# Fitting a minibinder to the helical face of Caffeine-induced death protein 2

A glutamate stood out on the target, Caffeine-induced death protein 2 from Agaricomycetes. Projecting from a helix, it met a 67-residue minibinder through a salt bridge, a hydrogen bond and nonpolar packing all at once. All structures and effects on binding described here were computed, so they are plausible estimates rather than measurements.

Target sequence: MPPRPPQLGSQAVHSASASTRTIHVNEETCHNISLFKELMKEYRKLDDSVTMRMNRSLAQFRDRDRMRADSASSNPQEESCAYFWKELVANWEKRSEIIHYCVDVVGESIQEKQNVMDSESPDSETHKSARSASYSDEVKRNQIRNELAIEAIVRQRSLDAFKSRCRFFNPPLNDPDSRKWWSGRPAH

Starting binder sequence: SRLRRAADEAYAAFLKNPDDPELILQAYQAFSALIRAIISGELEDDERAFQEVWRKFSEVIEQRESQ

Predicted complex (target, then binder):
Amino acid sequence: MPPRPPQLGSQAVHSASASTRTIHVNEETCHNISLFKELMKEYRKLDDSVTMRMNRSLAQFRDRDRMRADSASSNPQEESCAYFWKELVANWEKRSEIIHYCVDVVGESIQEKQNVMDSESPDSETHKSARSASYSDEVKRNQIRNELAIEAIVRQRSLDAFKSRCRFFNPPLNDPDSRKWWSGRPAH
Amino acid sequence: SRLRRAADEAYAAFLKNPDDPELILQAYQAFSALIRAIISGELEDDERAFQEVWRKFSEVIEQRESQ
């Protein structure tokens, strides 16, 4: 194990606020797949919240734009799209961070059990117990990884909704981390 | 906050009649809304308070699944 793990959950799951938890997921949650899936469902609903607010905001601008012939590049509609894009990307980054955190948590659990199996006789009760628990953890890790497939579907749906409302928007060139999501490819 | 009070009331009702499908649904919806407000940053909360909310939600989920 490295002397200091990479900022696990820090840059990937942190908000800028010191009062906000890095993530609302702990090792216990990662091992309870039913609860992990429910938490992911709640995080995914945040995309719908962005879409709803985006629809209301852009409808207001469409009505005002009909009455004004202002096409300035920094108009309020473009600023709103940039705001919603950043929020949507932040949602996707947070969910990706949670999934990868839990893959790592269960992966460490598997490695610990493999170390026990390597150091114990195959006939010992300790070895047999570790082997059974390791199999269970392997199943959990596969279930957590399956959430990445669901993420790809949800992200594509949210991206399509964003593009249909913000038809002239392009992600800022000076933010390559956010631009990687524009293609709709899986982010793992 | 209103979401926290709604969740507390729905949870209290749920505890009195855990097998009532309507109370299970109301508690699930109230906690779902509260959890979403917390994870979105609309409500500030600390880790201990969130874990208590999450524990109660897990009880409701387990009861729903036993139906």

That glutamate was target E42, and the binder's second helix surrounded it with S32, I35, R36 and I39. One turn away, target E38 formed a hydrogen bond with binder Y28 and a salt bridge with binder R64. The binder's third helix laid W54, S58 and I61 against target L35, while E47 and F50, early in that helix, reached target R21 and H24. Each design below added an edit to the current lead, meaning the best design up to that point.

## The third helix and the center of the site

The first design carried E47S, near the beginning of the binder's third helix. Against the target, it was predicted to perform far worse than the starting design. Binder E47 had packed against target R21 and formed a salt bridge with it, whereas the serine variant could not be placed on the target reliably. Serine is short and neutral, so it probably lacked the reach and charge to stand in for glutamate.

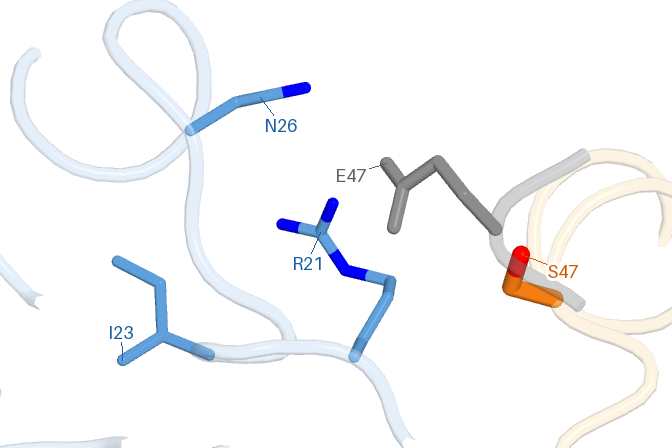
Binder edit E47S is laid onto the earlier pose, with the old side chain in gray, the new one in orange, and target R21, I23 and N26 in blue. Throughout, dashed lines are the polar contacts of just the one model drawn; the description keeps to bonds found in a majority of the models.

With I35R in the second helix, the binder's hold on the target was expected to loosen greatly. The isoleucine had rested against target E42, and its replacement left no dependable binding arrangement. An arginine beside a glutamate can look attractive, but binder R36 already paired with E42. A long, charged newcomer may simply have crowded the spot.

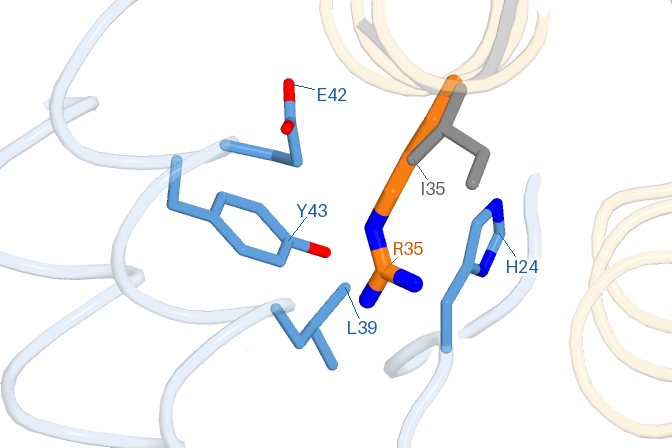
Binder edit I35R is overlaid on the earlier pose beside target H24, L39, E42 and Y43.

S58Y, in the third helix, gave a much worse predicted binder. The small serine had sat against target L35, and with tyrosine the complex became uncertain. Aromatic rings often pack well on leucine, but binder W54 and I61 already flanked this one, which suggests that there was little room for a ring.

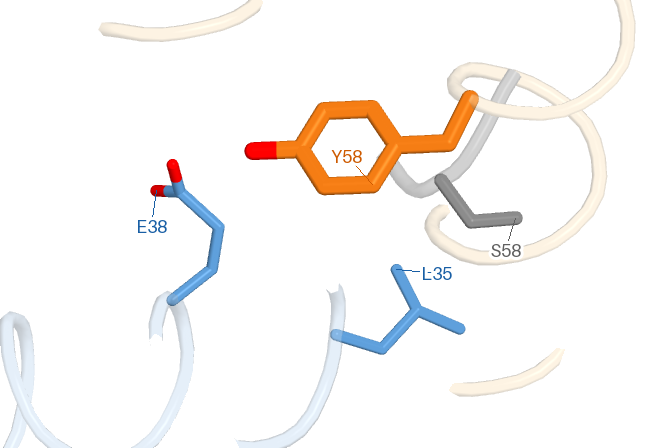
Binder edit S58Y is superimposed on the earlier pose with target L35 and E38.

Incorporating E65L, near the binder's C terminus, sharply reduced predicted affinity. Binder E65 had formed a hydrogen bond with target S34, and the variant had no well-defined position on the target. A leucine side chain cannot accept a hydrogen bond, so the edit plausibly removed a polar anchor at the end of the third helix.

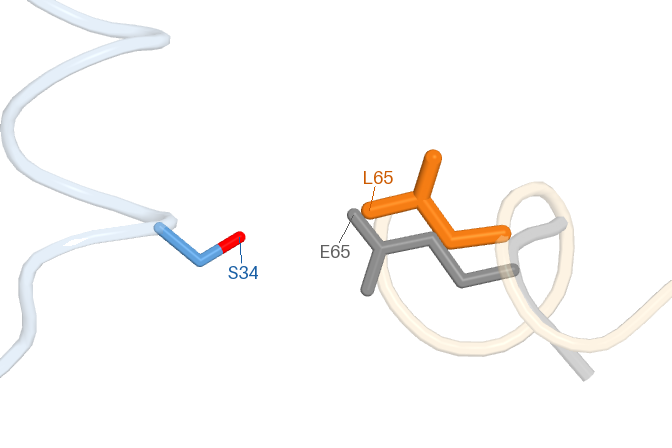
Binder edit E65L is shown on the earlier pose next to target S34.

The F50W variant, also edited in the third helix, was predicted to perform on par with the current lead. Binder F50 had packed against H24 in a target loop. The tryptophan found no consistent partner, and the binder adopted a different pose, so the similar outcome did not mean that one ring had taken over the other's job. The edit was not carried forward.

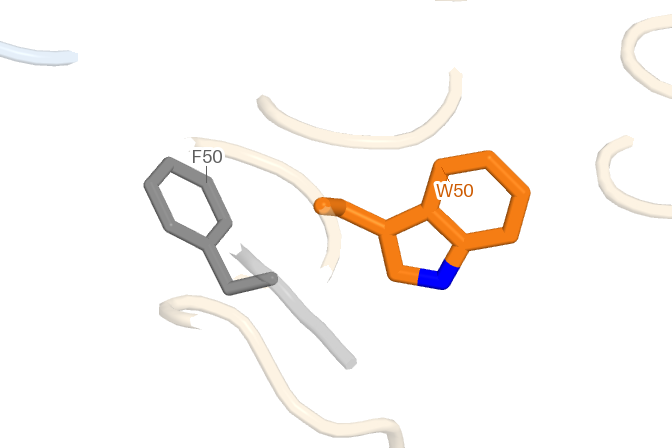
Binder edit F50W is shown with the old binder laid onto the new pose, where no target residue is near enough to draw.

## Around target E42 and the neighboring loop

With R36P in the second helix, the modelled hold loosened severely. Binder R36 had packed against target E42 and K45, forming a salt bridge with the glutamate despite lying near the lysine's like charge. The proline variant yielded no trustworthy complex. Proline cannot make that salt bridge and also lacks the backbone hydrogen that a helix needs, so either defect could have outweighed any relief from repulsion.

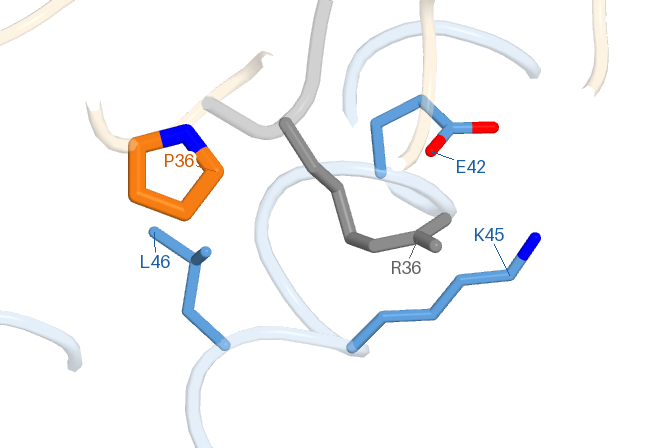
Binder edit R36P is laid onto the earlier pose alongside target E42, K45 and L46.

I39Q, a turn farther along the same helix, made a far worse binder in the prediction. The isoleucine had nestled among target H24, E42, Y43 and L46, where loop and helix meet. With glutamine, the binder's placement became unreliable. A polar amide was probably a poor match for the rings and aliphatic carbons lining this patch.

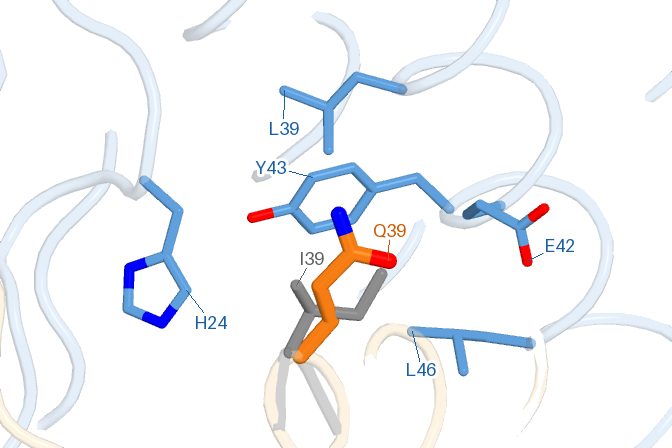
Binder edit I39Q is overlaid on the earlier pose among target H24, L39, E42, Y43 and L46.

Incorporating F50N in the third helix reduced predicted affinity. Where phenylalanine had packed against target H24, asparagine only grazed target T22, and the binder shifted. Binder F57 gained packing on target L35, but binder R36, I39 and W54 lost their packing on target E42, H24 and E38, respectively. Since tryptophan had been tolerated, a large aromatic side chain seemed to serve this position better than a small polar one.

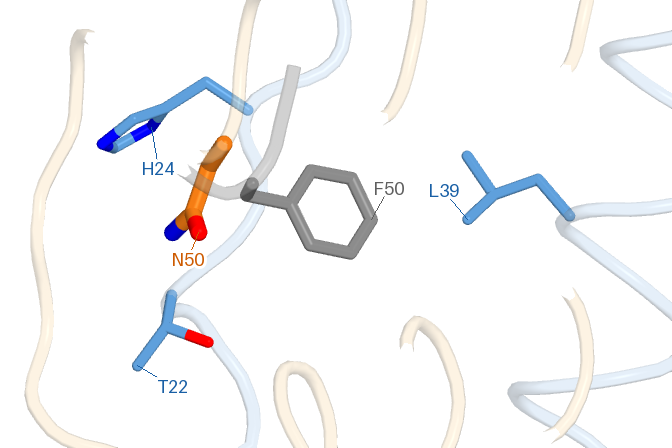
Binder edit F50N is shown with target T22, H24 and L39.

Against the target, the I39M variant was computed to perform far worse than the current lead. The isoleucine's packing against target H24, E42, Y43 and L46 gave way to an uncertain complex, even though methionine is also nonpolar. Methionine and glutamine are both longer and more flexible than isoleucine, so its compact, branched shape probably mattered along with its hydrophobicity.

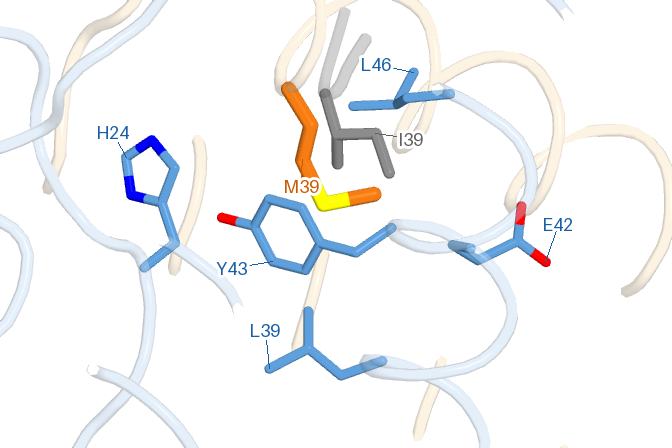
Binder edit I39M appears amid target H24, L39, E42, Y43 and L46.

With E47L in the third helix, the binder's grip was expected to weaken greatly. The salt bridge to target R21 was no longer possible, and no convincing pose emerged. Leucine retains much more bulk than serine had, yet it also fared badly, which pointed to the carboxylate as the important feature of binder E47.

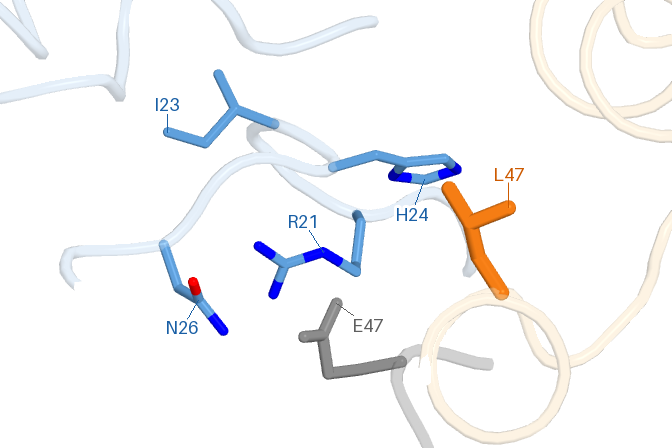
Binder edit E47L is superimposed on the earlier pose near target R21, I23, H24 and N26.

I35V, in the second helix, gave a far better predicted binder and became the current lead. Valine packed against target E42 just as isoleucine had, so the contacts did not explain the gain. Valine keeps the branched shape with one carbon fewer. Taken with the arginine result, this suggested a tight space in which a smaller side chain sat more comfortably.

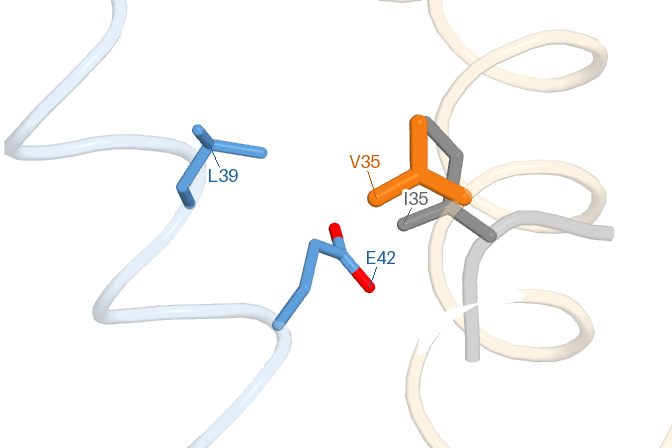
Binder edit I35V is shown beside target L39 and E42.

## The binder's connecting loop and third helix

Adding D45A to the I35V design boosted predicted affinity, and I35V + D45A became the current lead. Position 45 lies in the loop between the binder's second and third helices, and neither aspartate nor alanine made lasting contact with the target. Nearby, however, binder E47 gained a hydrogen bond to target H24. The benefit was probably indirect, perhaps because removing a neighboring negative charge or altering the loop let E47 settle differently.

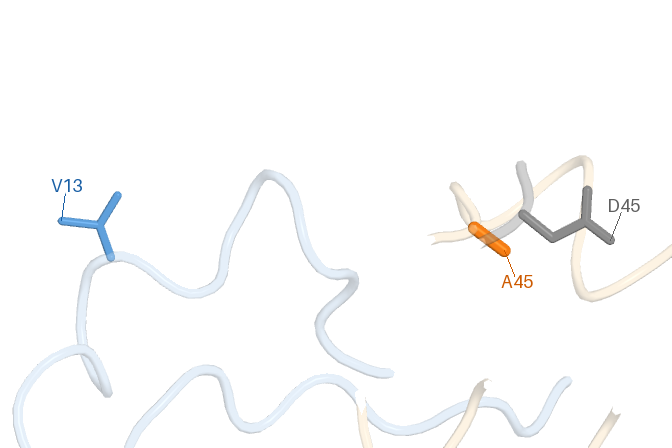
Binder edit D45A is shown with target V13.

The E47K variant was predicted to perform far worse than this new lead. In the lead, binder E47 packed against target L8 and hydrogen-bonded to target H24. Lysine kept no steady contact, and the binder shifted. Binder I39 and F50 lost their packing on target H24, and binder Q51 lost a hydrogen bond to target N26. Reversing the charge appeared to unsettle the binder's attachment along this target loop.

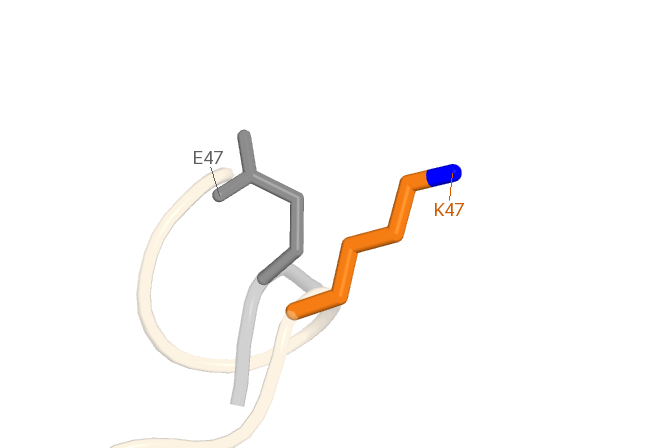
Binder edit E47K is shown with the old binder overlaid on the new pose and no target residue within drawing distance.

With E47N, the modelled hold also loosened greatly. Asparagine packed against target I23 in place of the glutamate's contacts with L8 and H24. The pose moved, and binder W54 lost its packing on target E38. Asparagine can form hydrogen bonds, so polarity alone seemed insufficient. Every replacement tried here was consistent with a need for glutamate's negative charge and reach.

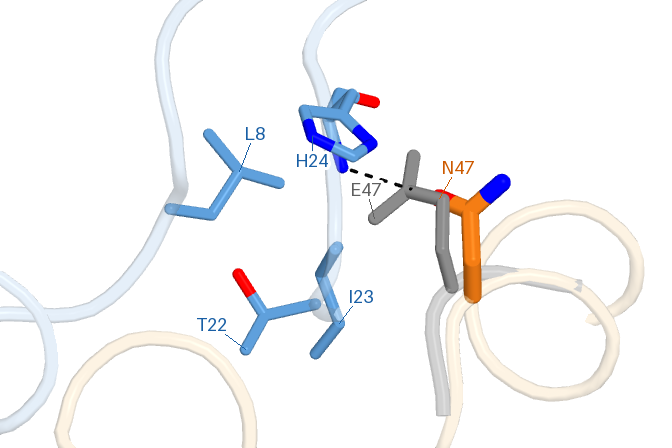
Binder edit E47N appears with target L8, T22, I23 and H24.

S58W, farther along the third helix, produced a much worse predicted binder. Serine still lay against target L35 in the current lead, whereas the tryptophan variant could not be positioned with any certainty. As with tyrosine, the likeliest explanation was that a large ring did not fit where the binder and target helices approached closely.

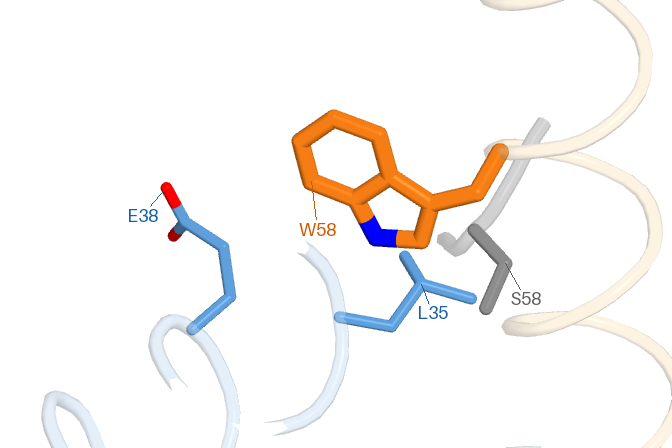
Binder edit S58W is laid onto the earlier pose beside target L35 and E38.

## The interface as a whole

The best design overall was I35V + D45A. It was predicted to bind far better than the starting design, and its interface was modelled with confidence.

Final binder sequence: SRLRRAADEAYAAFLKNPDDPELILQAYQAFSALVRAIISGELEADERAFQEVWRKFSEVIEQRESQ

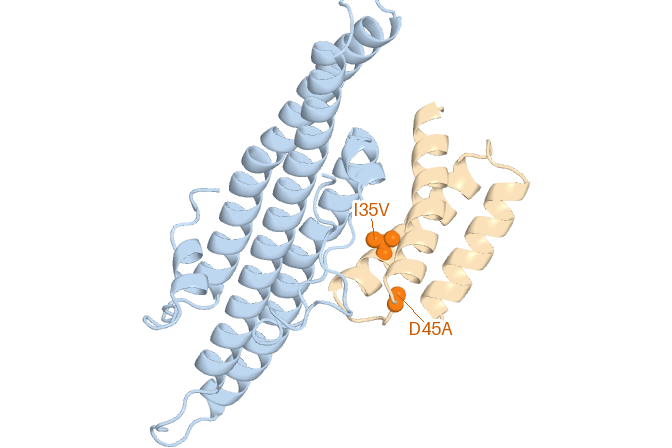
The whole final complex shows the target in pale blue and the binder in pale orange, with the side chains changed by I35V + D45A as orange spheres.

The predictions favored a binder that gave the target's helical glutamates polar partners and surrounded them with closely fitted packing. Binder S32 and R36 engaged target E42, while binder Y28 and R64 engaged target E38. Compact, branched side chains did best beside them, with valine at binder position 35 and isoleucine at 39. Target L35 was covered by binder W54 and I61, with a small serine at 58 between them.

Along the target's loops, the predictions favored glutamate at binder position 47 and an aromatic residue at 50, supported by alanine rather than aspartate at 45. Hydrogen bonds from binder Q51, W54, E62 and E65 to target N26, T29, N32 and S34, respectively, lined the third helix. Of those binder residues only E65 was edited, so the importance of the others, like that of Y28, S32, I61 and R64, rested on modelled contacts alone.

The predictions argued against large rings at binder position 58, arginine at 35, proline at 36, longer flexible side chains at 39, a small polar residue at 50, and giving up the glutamate at 47 or 65. On this surface they rewarded modest trimming, and none of the edits that added bulk improved predicted binding.